Q: The target is the ethyl tert-butyl ether degradation protein EthD from Helotiales: MASQEIVVTLLYPATEKFDMNYYLTSHMATVEKQFTPTGLTKWQVVKAAPDTGYSTVCHLWFKSKEAADECFASAGNIMADIPNYTDVKPVTIGGQVVGGN

The starting antibody Fv, numbered sequentially along each chain, is: VH: EVQLQESGPSLVKPSQTLSLTCSVTGDSITFDYWSWIRKFPGNKLEYMGYILFAEMNRYHPSLKSRISITRDTSKNQYYLQLNSVTTEDTATYYCARTFNDYWGQGTSVTVSS VL: DIVLTQSPATLSVTPGDSVSLSCRASQSVSDFLHWYQQKSHESPRLLIKYANTLESGIPSRFSGSGSGTDFTLSINSVETEDFGMYFCQQSGKFPYTFGGGTKLEIK

In silico complex, binder last:
């Protein structure tokens, strides 16, 4: 049975300028506070392996596409915070969860 | 420096489709909110909608049946298409980024028979 | 839709005066309220973002305050280049909306 759940994945290209402490303690704290009431169900940050071309990967789970759309409709402050922790913009992928445990 | 420039027709007949292009330099359109905003005669501003990653486009409810915002990332351009225009769509049209901190110069569009 | 009501509609002042412009939202927008200036034949220019954060390159005589439903743009010692239209805009709930504007004009 297909889930209504979707995942948005942000892949940050490799850079020497990524402040992981700020990202986890300030940026993601704001994301969680702002998005959880509207349908963010889980987030996960991965430090990518050195030879992947990326430094950091963030996964955001939303209960539905509608929830994700509503979260991002008021996320301008979150996206404007990126220069405070890195000098790159993420590659962003989104899609429906079609399997899992 | 980020720059946005609108281009397209200045005159459109009623019932036709208005098509505008925003050309962007100094930033990639693959991230952030890329929007269309219009100013009616009498200084009323309307936020028409935006294109965002992951198919998270949003359109003003009053326009939803006839508006489309699309992009071509290889050209770093995004587009407004507004179908079935009437004289009430006469306005100055602006493209803008990220809560409107960069604006194009605006393009005046008149809908007239 | 969230209605933003700006007052006064017109404010006539002499350069050097200090002024305050009001924007009231029909429901809370938290701090997701922004202020723009638009002069004749120009595009809008962002002055203040998120209620109280001055945009880079904007003179420090501009400041913003408020949260929730009541917001104020203050101009300390108006200069001749400040005359024009001022709009507030909310981004707390889609569709984003603008106020009707306040015209700041020379007395």
């Amino acid at each position: 049975m297909a889930s209504q759940e979707i995942v948005v994945t942000l892949l940050y290209p490799a850079t020497e300028k990524f402040d992981m402490n700020y990202y986890l303690t300030s940026h993601m704290a704001t994301v969680e506070k702002q998005f959880t009431p509207t349908g963010l169900t889980k987030w996960q940050v991965v430090k990518a392996a050195p030879d992947t071309g990326y430094s950091t990967v963030c996964h955001l789970w939303f209960k539905s596409k509608e929830a994700a759309d509503e979260c991002f409709a008021s996320a301008g402050n979150i996206m404007a915070d990126i220069p405070n922790y890195t000098d790159v913009k993420p590659v962003t992928i989104g899609g429906q969860v079609v399997g899992g445990n | 420096e980020v720059q946005l420039q609108e281009s397209g027709p200045s005159l459109v007949k009623p019932s036709q489709t208005l098509s505008l292009t925003c050309s962007v330099t100094g930033d990639s359109i693959t991230f952030d909110y890329w929007s269309w905003i219009r100013k009616f005669p009498g200084n009323k501003l309307e936020y028409m909608g935006y294109i965002l990653f992951a198919e998270m486009n949003r359109y003003h409810p009053s326009l939803k049946s006839r508006i489309s915002i699309t992009r071509d990332t290889s050209k770093n351009q995004y587009y407004l298409q507004l179908n079935s225009v009437t004289t009430e769509d006469t306005a100055t049209y602006y493209c803008a980024r990220t809560f409107n901190d960069y604006w194009g110069q605006g393009t005046s569009v008149t809908v007239s028979s | 839709d969230i209605v933003l009501t700006q007052s006064p509609a017109t404010l006539s002042v002499t350069p050097g005066d200090s002024v305050s412009l009001s924007c009231r939202a029909s429901q809370s927008v938290s701090d997701f309220l922004h202020w723009y200036q638009q002069k004749s034949h120009e595009s809008p220019r962002l002055l203040i973002k998120y209620a109280n954060t001055l945009e880079s390159g904007i003179p420090s005589r501009f400041s913003g305050s408020g949260s929730g439903t009541d917001f104020t743009l203050s101009i300390n010692s108006v200069e001749t280049e400040d005359f024009g239209m001022y709009f507030c805009q909310q981004s707390g709930k889609f569709p984003y909306t603008f106020g009707g504007g306040t015209k700041l004009e020379i007395k």

A: All structures and binding changes here are a model's predictions, not measurements.

Q: What happens with leucine in place of H:Phe31, phenylalanine in place of H:Leu52, alanine in place of L:Tyr50 and arginine in place of L:Tyr96?

A: Computed binding goes down sharply, leaving no reliable pose. H:Phe31 normally rests against target Met79, Ile82, Lys89 and Pro90, and both tyrosines hydrogen-bond to the target's backbone. Losing three rings probably costs too much.

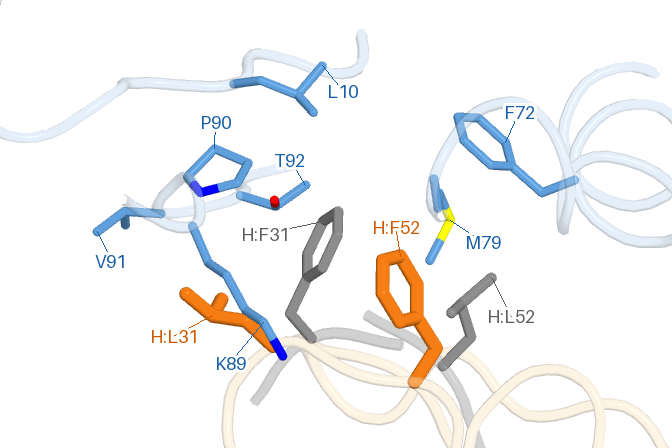
Leucine at H:31 and phenylalanine at H:52, overlaid on the parent's pose near target Phe72 and Met79, with old side chains gray, new ones orange and target residues blue. These views use one predicted model apiece and draw its polar contacts as dashes; only those that persist from model to model count as bonds in the text.

Q: And phenylalanine in place of L:Tyr50, with lysine in place of L:Gly92?

A: This step is predicted to improve binding and becomes the parent. L:Phe50 gives up a hydrogen bond to target Asn77's backbone but extends its packing to Gly76 and Ala80, which may explain the gain. L:92 only grazes target Ser74 either way.

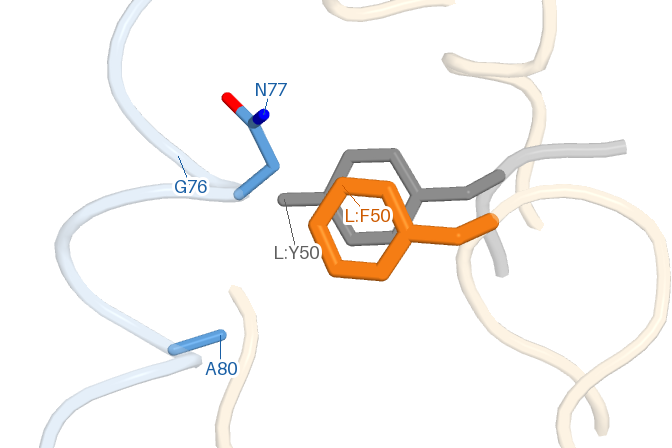
Phenylalanine at L:50 beside target Gly76, Asn77 and Ala80.

Q: What about phenylalanine in place of H:Met56?

A: It is predicted to be neutral, so methionine stays. The ring keeps contact with target Ala68, Asp69 and Phe72 and also reaches Ile6, Val8 and Lys65, without evident benefit.

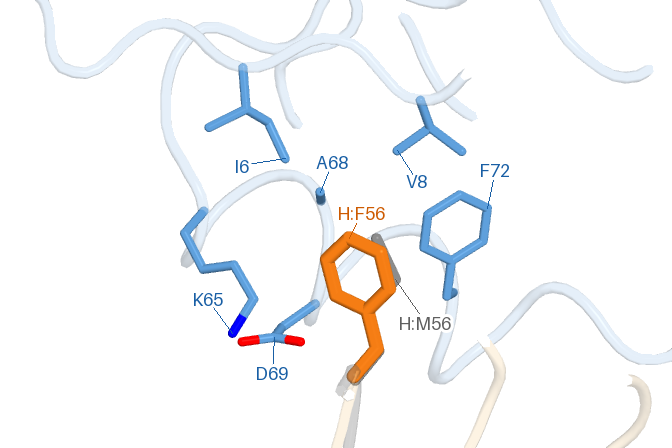
Phenylalanine at H:56 among target Ile6, Val8, Lys65 and Phe72.

Q: Glutamate in place of H:Arg58?

A: The calculation strongly disfavors it and cannot place the antibody confidently. The arginine forms a salt bridge with target Glu70, so an acid probably meets repulsion from Glu70 and neighboring Asp69.

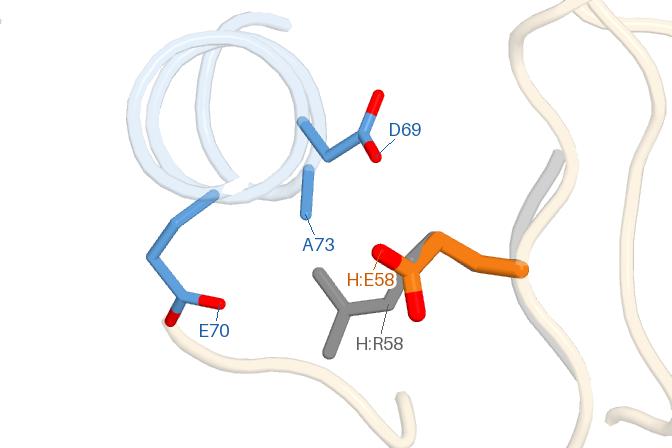
Glutamate at H:58, overlaid on the parent's pose near target Asp69 and Glu70.

Q: Phenylalanine in place of H:Tyr33, with leucine in place of H:Phe53?

A: This is predicted to impair binding greatly, and the pose becomes uncertain. Both original rings lie against target Phe72 and Met79, and H:Tyr33 hydrogen-bonds to Phe72's backbone. The missing hydroxyl or the missing ring could be responsible.

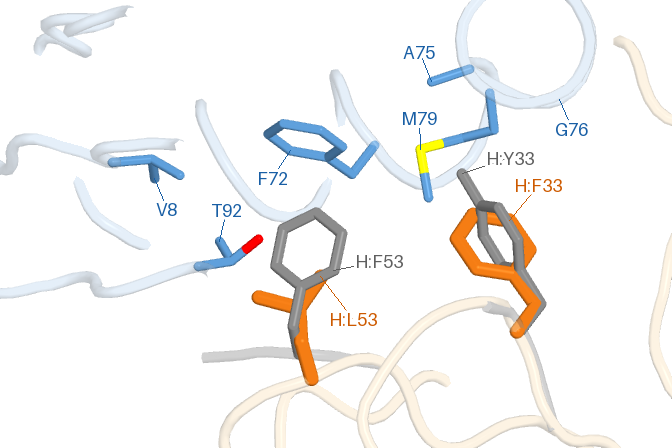
Phenylalanine at H:33 and leucine at H:53, overlaid on the parent's pose near target Phe72 and Met79.

Q: How about glutamine in place of L:Phe94 and aspartate in place of L:Tyr96?

A: Computed binding goes far down. L:Gln94 takes over the tyrosine's packing and backbone hydrogen bond at target Ala73, while L:Asp96 makes no lasting contact. Replacing those contacts apparently cannot offset exchanging two aromatics for polar groups.

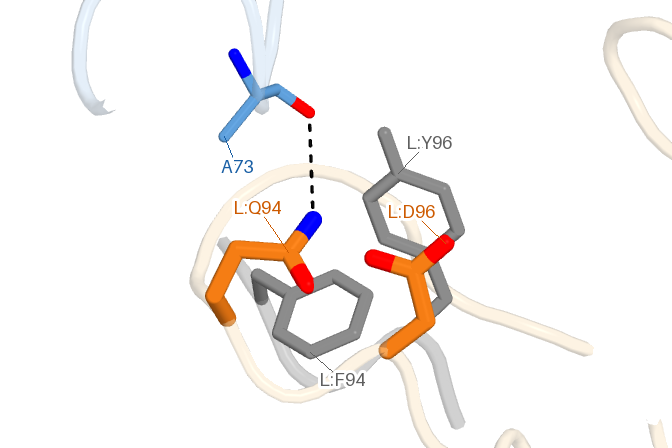
Glutamine at L:94 and aspartate at L:96 near target Ala73.

Q: Glycine in place of H:Glu55, with tyrosine in place of L:Phe50?

A: The pair is predicted to be deleterious. H:55 loses its backbone hydrogen bond to target Lys65. L:Tyr50 regains its bond to target Asn77 but leaves Gly76 and Ala80. Other contacts shift too, obscuring the cause.

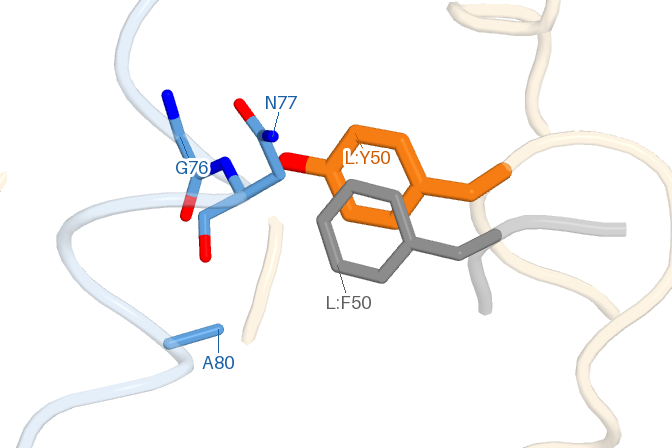
Tyrosine at L:50 beside target Gly76, Asn77 and Ala80.

Q: Lysine in place of H:Arg58, with alanine in place of L:Phe32?

A: This step is strongly disfavored, with no dependable pose. Lysine retains the positive charge that pairs with target Glu70, whereas alanine removes a ring from target Asn77. That suggests the ring matters, though neither edit is isolated.

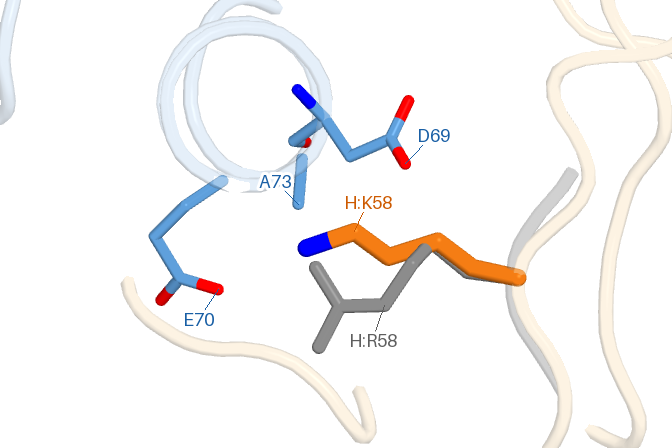
Lysine at H:58, overlaid on the parent's pose near target Asp69 and Glu70.

Q: What of serine in place of H:Asp27, asparagine in place of H:Tyr33, threonine in place of H:Ala54 and leucine in place of L:Phe50?

A: Computed binding goes down steeply, and the placement is unreliable. The edits remove H:Asp27's salt bridge to target Lys89 and two rings lying along the target's helical surface; any could contribute.

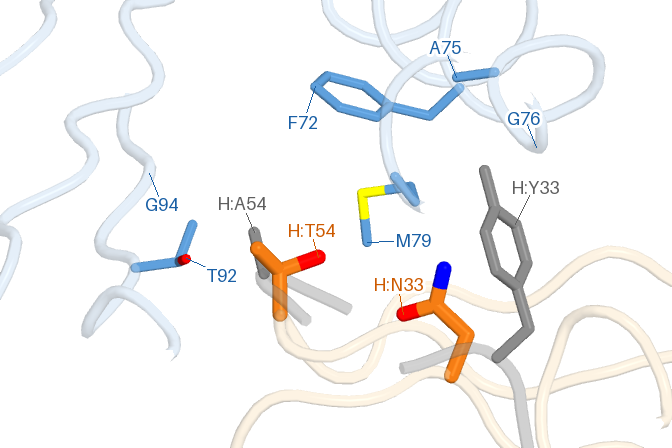
Asparagine at H:33 and threonine at H:54, overlaid on the parent's pose near target Phe72, Met79 and Gly94.

Q: Leucine in place of H:Ala54?

A: Computed binding goes up, making this the parent. Alanine only brushes target Lys65 and Gly94. Leucine reaches the target's strand residues Val8, Thr92, Ile93 and Gly94, and its backbone hydrogen-bonds to Lys65. It probably fills unused, largely nonpolar space.

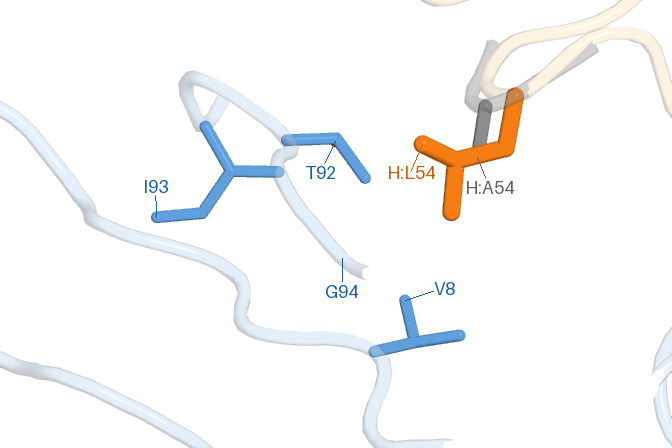
Leucine at H:54 beside target Val8, Thr92, Ile93 and Gly94.

Q: Methionine in place of H:Tyr33, with aspartate in place of H:Arg97?

A: Together they are predicted to be highly deleterious, yielding no trustworthy pose. Aspartate might relieve repulsion between H:Arg97 and target Lys89, but methionine cannot reproduce tyrosine's hydrogen bond to target Phe72.

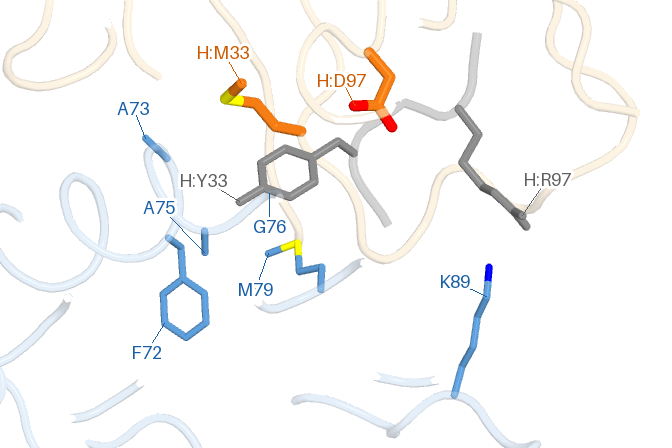
Methionine at H:33 and aspartate at H:97 near target Phe72, Met79 and Lys89.

Q: Histidine in place of H:Phe99?

A: Computed binding is about unchanged, so the parent stands. Histidine keeps the contact with target Gly76, bonds to its backbone and reaches Ala80. Possibly offsetting this, L:Phe50 loses target Ala80 and H:Phe31 loses target Leu10.

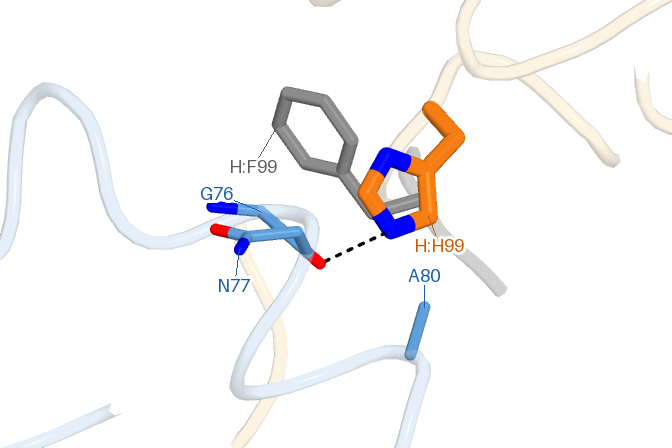
Histidine at H:99 beside target Gly76 and Ala80.

Q: Phenylalanine in place of H:Tyr50, with glycine in place of H:Arg58?

A: The calculation disfavors this step. H:Phe50 settles against target Ala73, but glycine forfeits the parent's salt bridges to target Asp69 and Glu70. H:Met56 also loses packing, perhaps because glycine loosens the local backbone.

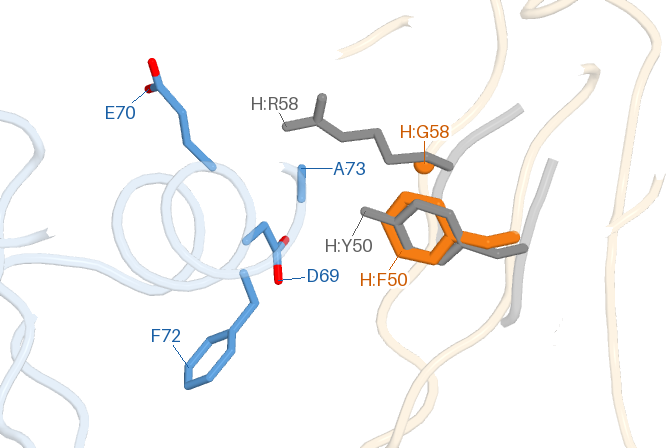
Phenylalanine at H:50 and glycine at H:58 near target Asp69, Glu70 and Ala73.

Q: Tyrosine in place of both H:Phe31 and H:Phe99?

A: That is predicted to impair binding severely, leaving the pose unresolved. H:Phe99 touches target Gly76, while H:Phe31 sits among target Leu10, Met79, Ile82 and Pro90, a nonpolar pocket where a hydroxyl may lack a partner.

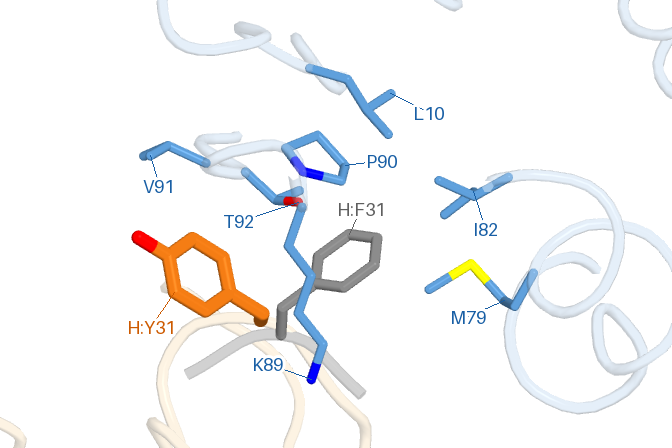
Tyrosine at H:31 near target Leu10, Met79, Ile82 and Pro90.

Q: Isoleucine in place of H:Phe99?

A: The edit is predicted to be neutral and is not kept. Both side chains lie against target Gly76, so this contact seems not to require a ring.

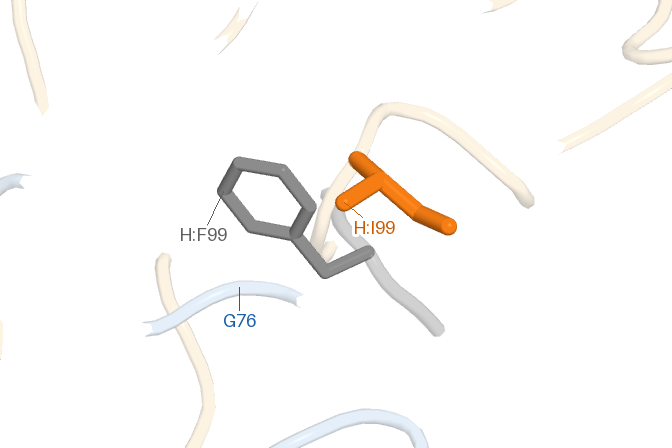
Isoleucine at H:99 beside target Gly76.

Q: And threonine in place of H:Asn57, asparagine in place of H:Arg58, serine in place of H:Asn100 and glutamine in place of L:Thr53?

A: The set is predicted to be beneficial and is carried forward. H:58 loses both salt bridges, H:100 loses a hydrogen bond to target Met79's backbone, and neither H:Thr57 nor L:Gln53 holds a contact. H:Phe31 gains target Thr92, but the contacts do not really explain the improvement.

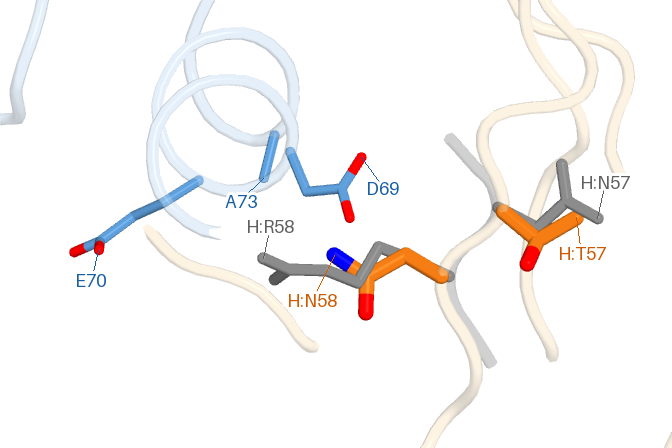
Threonine at H:57 and asparagine at H:58 near target Asp69, Glu70 and Ala73.

Q: Which design is best overall?

A: That one, with computed binding far above the start. It carries H:Leu54, H:Thr57, H:Asn58, H:Ser100, L:Phe50, L:Gln53 and L:Lys92: VH: EVQLQESGPSLVKPSQTLSLTCSVTGDSITFDYWSWIRKFPGNKLEYMGYILFLEMTNYHPSLKSRISITRDTSKNQYYLQLNSVTTEDTATYYCARTFSDYWGQGTSVTVSS VL: DIVLTQSPATLSVTPGDSVSLSCRASQSVSDFLHWYQQKSHESPRLLIKFANQLESGIPSRFSGSGSGTDFTLSINSVETEDFGMYFCQQSKKFPYTFGGGTKLEIK

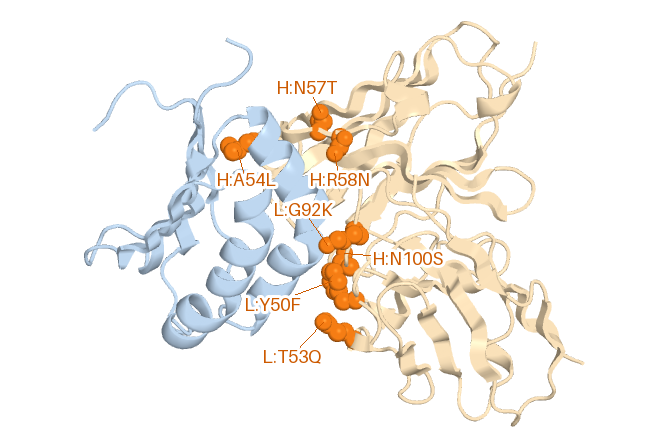
The whole final complex, target pale blue and binder pale orange, with side chains that differ from the start as orange spheres.

Q: What does this target want from a binder?

A: The predictions favor aromatic cover for its helical surface: H:Phe31 by target Met79 and Ile82, H:Tyr33 and H:Phe53 on target Phe72, and L:Phe32 and L:Phe50 on target Asn77. They also favor a larger aliphatic side chain at H:54, facing the target's strands; leucine there is the only gain traced to a single edit. H:Tyr33 and L:Tyr96 supply hydrogen bonds to the target's backbone, while H:Asp27 and H:Asp32 pair with target Lys89.

H:56 tolerates phenylalanine, and H:99 histidine or isoleucine. H:58 can do without its salt bridges, at least as asparagine alongside the accompanying edits, but an acid there is strongly disfavored. So are combinations that strip the central rings or make them more polar, although individual contributions remain uncertain.